Interviewer: The target is a putative pre-16S rRNA nuclease from Candidatus Peribacteria.

Target sequence: MARLLALDIGTKRTGVAYLDDAVGVPLPLDTLQHRSTAALVAQLEQLIRARSIDQLIIGLPLLPSGEEGSQARLVRSVAAEIGSLGLPILLKDERYTTPRGPQSDPDAIAALNLLSTVIPKHQEDC

Starting nanobody, numbered sequentially: DVQLQESGGGLVQAGGSLRLSCAASGSISDFLMIGWWRQAPGKEREFVARILDSGSIGLADSVKGRFTISIDSAENTLALQMNRLKPEDTAVYYCFALEDRSYWGQGTQVTVSS

Co-folded model of the target and the binder:
Amino acid sequence: MARLLALDIGTKRTGVAYLDDAVGVPLPLDTLQHRSTAALVAQLEQLIRARSIDQLIIGLPLLPSGEEGSQARLVRSVAAEIGSLGLPILLKDERYTTPRGPQSDPDAIAALNLLSTVIPKHQEDC
Amino acid sequence: DVQLQESGGGLVQAGGSLRLSCAASGSISDFLMIGWWRQAPGKEREFVARILDSGSIGLADSVKGRFTISIDSAENTLALQMNRLKPEDTAVYYCFALEDRSYWGQGTQVTVSS
């Protein structure tokens, strides 16, 4: 049983989604607003305790070429700070994940799609 | 895939010193962060010290002034110098690195007798 938190990290906002492996259905959480990396880490620490999070999945926004641009470098620098929380972390290539609809919270949608890439496939019939 | 191997643990009297080393199979310069966590019996694993790829060093409050973390680029190893050891420092010490994912070593036992 694992409780996963997926993060779509930006400069001022981080989209968040949650999965309890026992439940099997990803849920969006409120987007985190932060003025600094330290503020984000503090908010994450509180959320991790409140939901007993076991693992973090952090989206890595690579360029279409697969190279890293400024967004991917930002995410890596923030992930390095988040690493101090001592949870298992996976940086996951976001090129596989995002429909970016204009509707509800696109940060939460990106975080939800990250979780769908790590959910074990159930044996569909057959 | 990165492998981490700790060494240098052992038994030491309170007030003594130990130096832990962590050998990495990949280049340490490729990690976003590398550091040390520890776990005492019956407790959760807790942060001890880390170095970011920026060179920024962080230490837990409980070890500030007593422990020093460093990288030996020539040996491709992470070190933890532990001075003025206390019985409360008794734990299994784990090397941790973050690249595209987290990697953990197997741990090395440190026991501080009173």

Designer: All structures and binding effects here are computed predictions, not laboratory measurements.

Interviewer: Which way do L98S and R101E, both in the binder's CDR3, shift predicted affinity?

Designer: Sharply downward, with no reliable binding pose. L98 originally rests against target A79 and I89, and R101 against target L90. Shrinking the leucine probably sacrifices hydrophobic contact, but the charge reversal could also contribute.

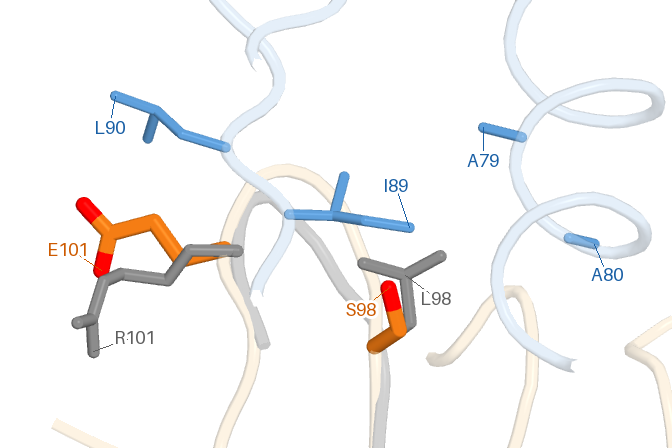
L98S and R101E overlaid on the earlier pose near target A79, I89 and L90, with old side chains gray, new ones orange and target residues blue. The close-ups each come from a single predicted structure, whose polar contacts are dashed; the text goes by what most predictions agree on, which may be fewer bonds.

Interviewer: Do M33L in CDR1 and R101G improve on the starting affinity?

Designer: No, predicted affinity is far poorer, and the binder cannot be placed confidently. M33 lies against A80 and G83 on a target helix. Leucine branches where methionine is slender, while glycine removes the side chain touching target L90. Either could be responsible.

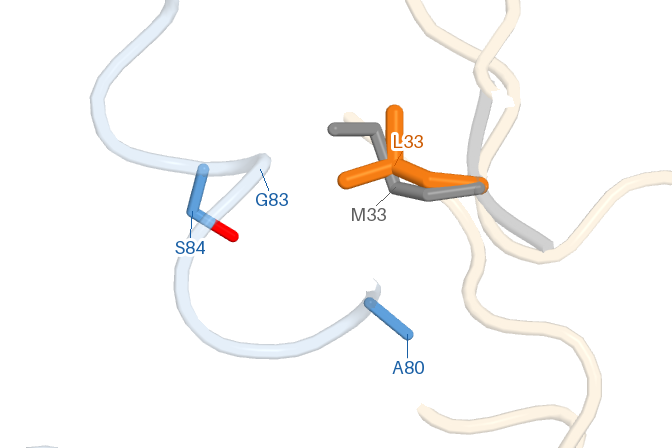
M33L beside target A80, G83 and S84.

Interviewer: Is L98F with D100P harmful or helpful?

Designer: Very harmful, apparently: no dependable complex is predicted. Binder D100 hydrogen-bonds backbone to backbone with L91 on a target strand. Proline lacks an amide hydrogen and may disrupt that pairing, while phenylalanine may crowd the space L98 occupies.

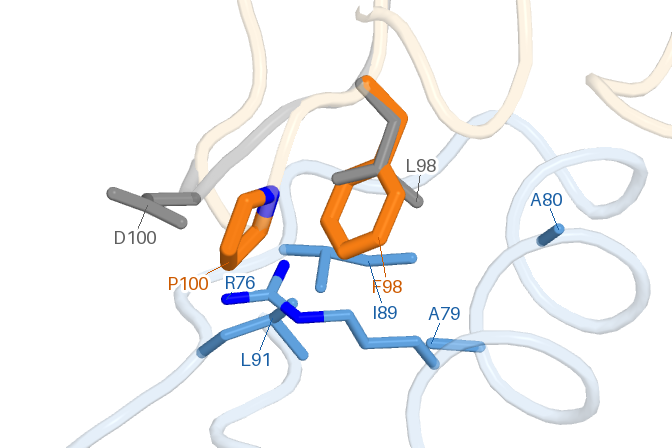
L98F and D100P overlaid on the earlier pose near target A79, I89 and L91.

Interviewer: Does R50M in CDR2 tighten or loosen the modelled complex?

Designer: It loosens it greatly, leaving the pose uncertain. R50 forms a salt bridge with target E81 and a hydrogen bond to target S84. Methionine cannot replace that polar chemistry, which likely explains the loss.

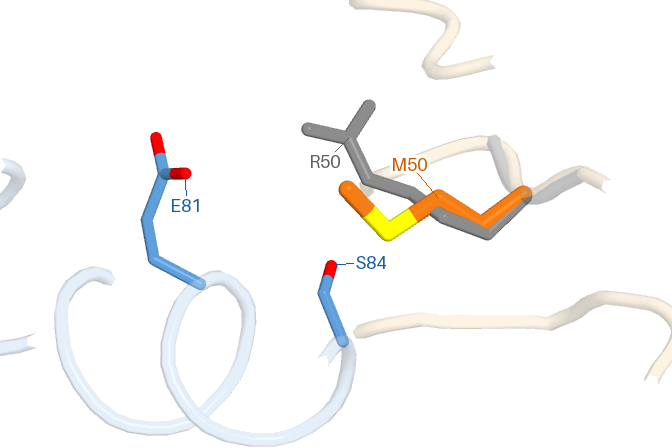
R50M overlaid on the earlier pose near target E81 and S84.

Interviewer: Where does L98N alone send affinity?

Designer: Steeply down in the prediction, with no convincing pose. Asparagine is close to leucine in size but polar, so the patch at target A79 and I89 seems to need a hydrophobic partner.

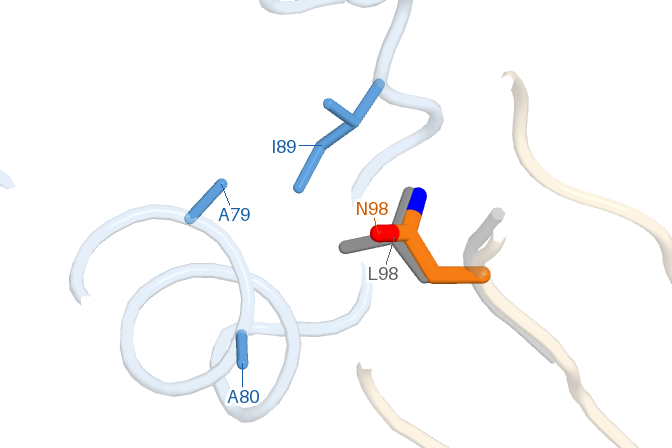
L98N overlaid on the earlier pose near target A79, A80 and I89.

Interviewer: Do L52I in CDR2 and E99L in CDR3 give better affinity?

Designer: No, predicted affinity is about equal. Isoleucine keeps L52's contact with target A80 but loses target E81. Either residue at 99 only grazes target R76 and L91. The starting sequence remains the working design.

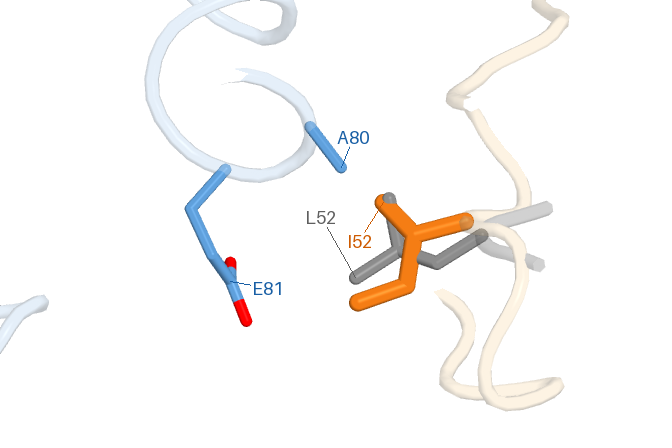
L52I beside target A80 and E81.

Interviewer: Are S56D in CDR2 and D100E harmful or helpful?

Designer: Helpful, the predictions suggest. Glutamate, one carbon longer than aspartate, reaches target R76 for a salt bridge and keeps the backbone bond to target L91. Position 56 makes no lasting target contact before or after. The bridge is a plausible cause, though neither substitution is isolated. Both enter the working design.

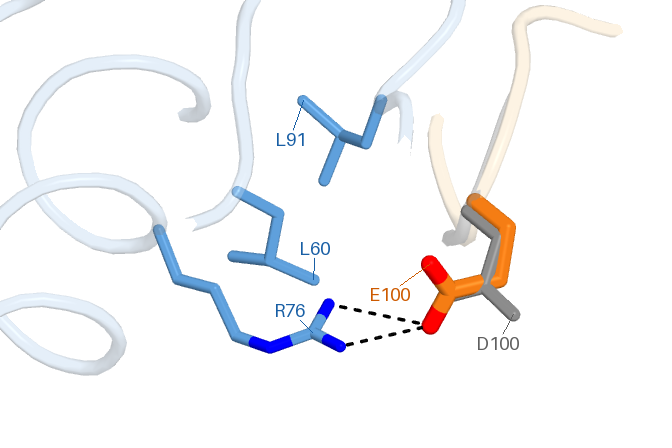
D100E with target L60, R76 and L91.

Interviewer: Does M33N tighten or loosen the modelled complex?

Designer: It tightens it, and is carried forward. In the working design, methionine touches only target G83. Asparagine sits against target A80 and hydrogen-bonds to its backbone and to target S84, so a small amide seems to suit this helix surface. Meanwhile, the binder's framework W37 gains contact with target L85, and L98 loses target A79.

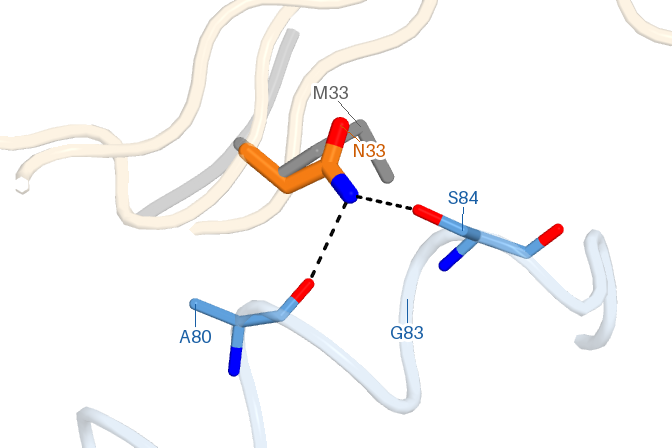
M33N beside target A80, G83 and S84.

Interviewer: Which way does E100Y move affinity?

Designer: Neither way; it is likely about unchanged. Tyrosine gives up the bridge to target R76, leans on target L90 and preserves the backbone bond to target L91. Binder W104 also picks up target G86. The new packing may offset the lost bridge. E100 stays.

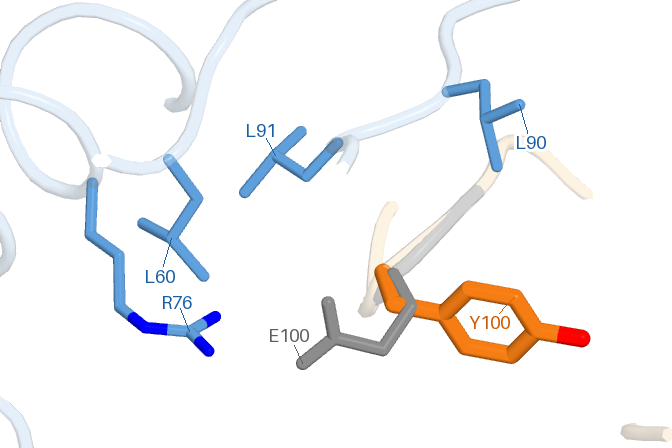
E100Y with target R76, L90 and L91.

Interviewer: Does L32M in CDR1 bind better than the working design?

Designer: No, it is predicted to bind less well. Methionine keeps leucine's contacts with target R76 and A80 and even adds target L91, so the contacts don't explain the decline.

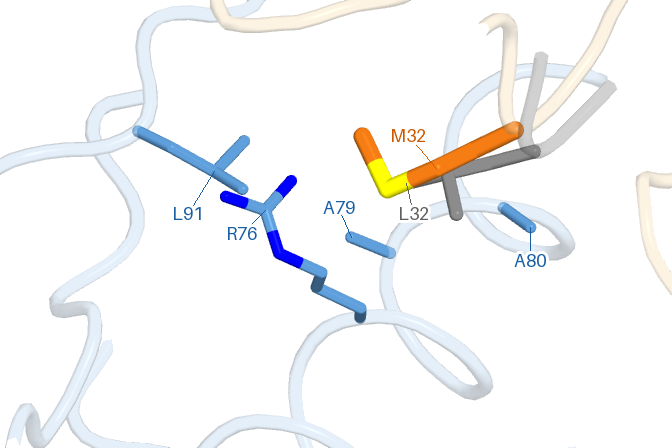
L32M with target R76, A80 and L91.

Interviewer: Is L32Q harmful or helpful?

Designer: Very harmful, by the prediction. Glutamine still meets target R76 and A80. Binder L98 regains target A79, while E100 loses its bridge to target R76. Considering methionine too, I infer that this spot prefers leucine's compact hydrophobic shape to longer, flexible side chains, especially polar ones.

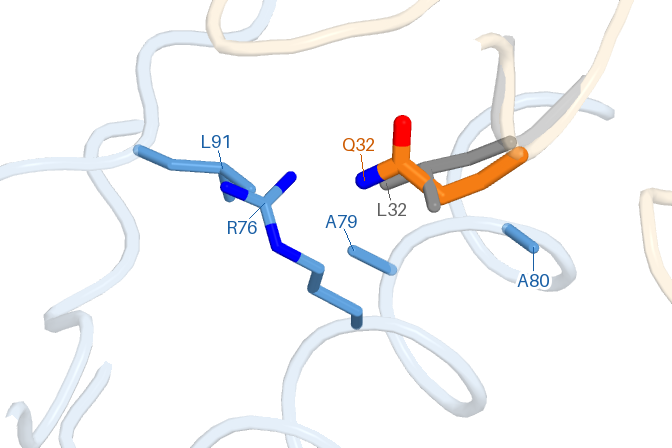
L32Q with target R76, A79 and A80.

Interviewer: Does E99L by itself tighten or loosen the modelled complex?

Designer: It tightens it, and joins the working design. Position 99 still only brushes target R76 and L91, and binder E100's salt bridge disappears, so direct contacts don't account for the gain. The earlier neutral result with E99L included L52I and a different background.

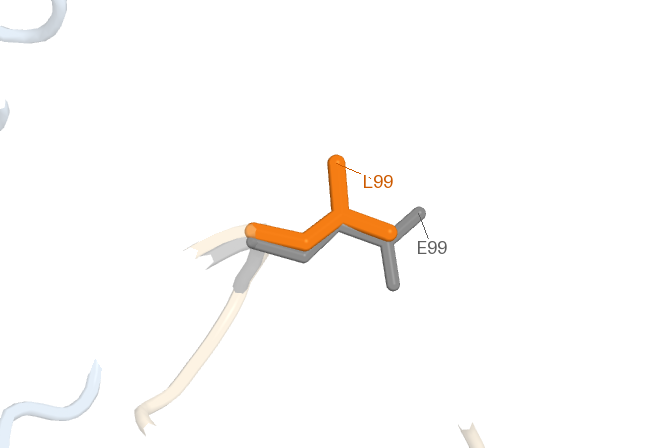
E99L, with no target residue close enough to be drawn.

Interviewer: In which direction do L98E and E100G shift affinity?

Designer: Far downward, as modelled, with no trustworthy pose. Glutamate puts a charge where L98 meets hydrophobic target I89, and glycine may loosen the backbone paired with target L91. Their effects can't be separated, though every variant replacing L98 has fared badly.

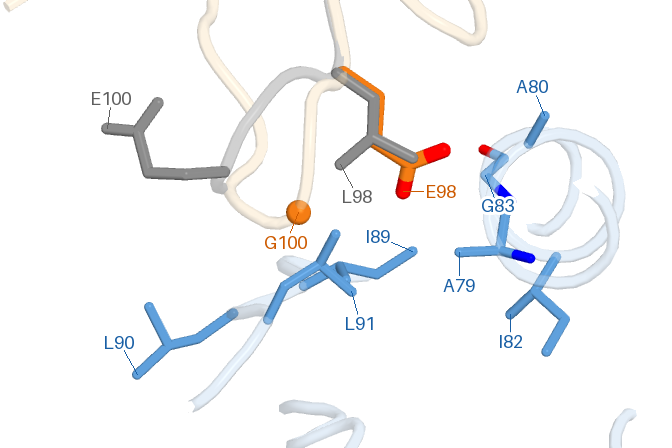
L98E and E100G overlaid on the earlier pose near target I89, L90 and L91.

Interviewer: Does L99Y give better affinity than the working design?

Designer: No, about the same is expected. Leucine skims target R76 and L91, and tyrosine only L91. This peripheral position seems to accept either uncharged side chain. L99 stays.

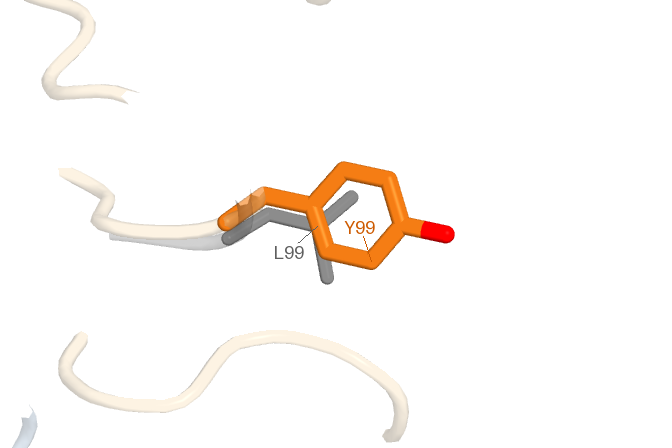
L99Y, with no target residue near enough to show.

Interviewer: Is R50K with R101I harmful or helpful?

Designer: Severely harmful, it appears, with no credible pose predicted. In the working design, R50 hydrogen-bonds to target S84, though it no longer bridges to target E81, and R101 lies against target L90. Lysine keeps the charge but lacks arginine's reach and bonding geometry, and isoleucine is shorter and branched. Either change could be the cause.

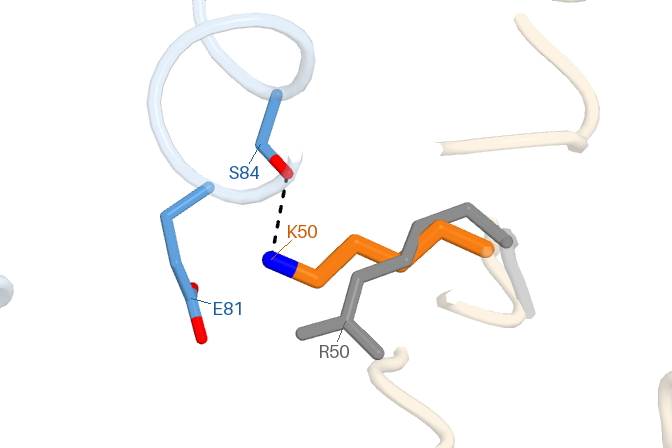
R50K beside target E81 and S84.

Interviewer: Does S102R in CDR3 tighten or loosen the modelled complex?

Designer: It loosens it drastically, and no clear pose emerges. Serine nestles against target P88 and bonds to the backbone of target I89 through both its own backbone and its hydroxyl. Arginine loses that hydroxyl and is probably too bulky for so close an approach.

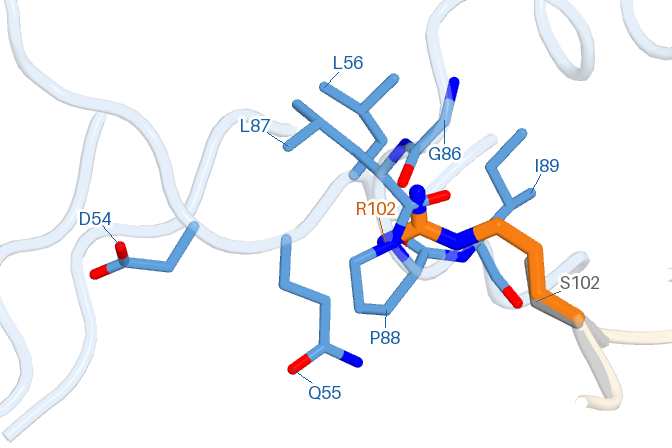
S102R overlaid on the earlier pose near target L87, P88 and I89.

Interviewer: Which way do L32W and L52K take affinity?

Designer: Strongly downward in the prediction, without a settled pose. Both leucines touch target A80, and L32 also meets target R76. Tryptophan may crowd the helix, and lysine brings charge to a nonpolar contact, but their shares are unknown.

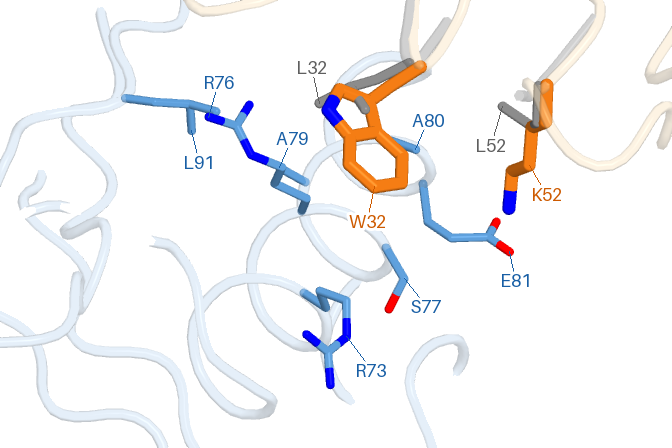
L32W and L52K overlaid on the earlier pose near target R76, A80 and E81.

Interviewer: Which design is best overall?

Designer: The one carrying M33N, S56D, E99L and D100E. Its interface is confidently modelled, and it is predicted to bind far better than the start.

Final sequence: DVQLQESGGGLVQAGGSLRLSCAASGSISDFLNIGWWRQAPGKEREFVARILDSGDIGLADSVKGRFTISIDSAENTLALQMNRLKPEDTAVYYCFALLERSYWGQGTQVTVSS

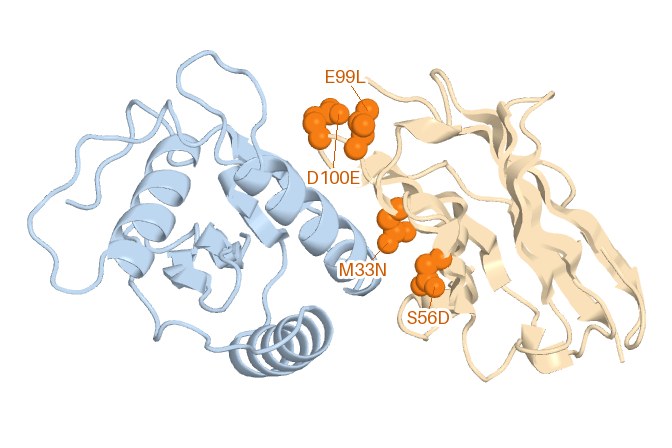
The final complex, with the target pale blue, the binder pale orange and side chains that differ from the start as orange spheres.

Interviewer: What does this target want from a binder?

Designer: The predictions favor gripping a helix and a neighbouring strand together. Along the helix, they favor leucine at binder position 32 against target R76 and A80, leucine or perhaps isoleucine at 52, and asparagine at 33 bonding to target A80 and S84. Binder R50 also bonds to target S84, and W37 covers target S84 through G86.

Along the strand, they favor binder L98 against target I89, a small hydroxyl side chain at 102, and backbone bonds from 100 and 102 to target L91 and I89. Position 100 accepts glutamate or tyrosine, and its salt bridge appears dispensable. Peripheral position 99 does well with leucine or tyrosine. Binder R101 against target L90 is worth keeping, though it is never changed alone.

The predictions discourage polar residues at 32 or 98, methionine at 32 or 50, and bulk at 102. Proline and glycine in the strand-pairing stretch also look risky, though that evidence comes only from paired substitutions.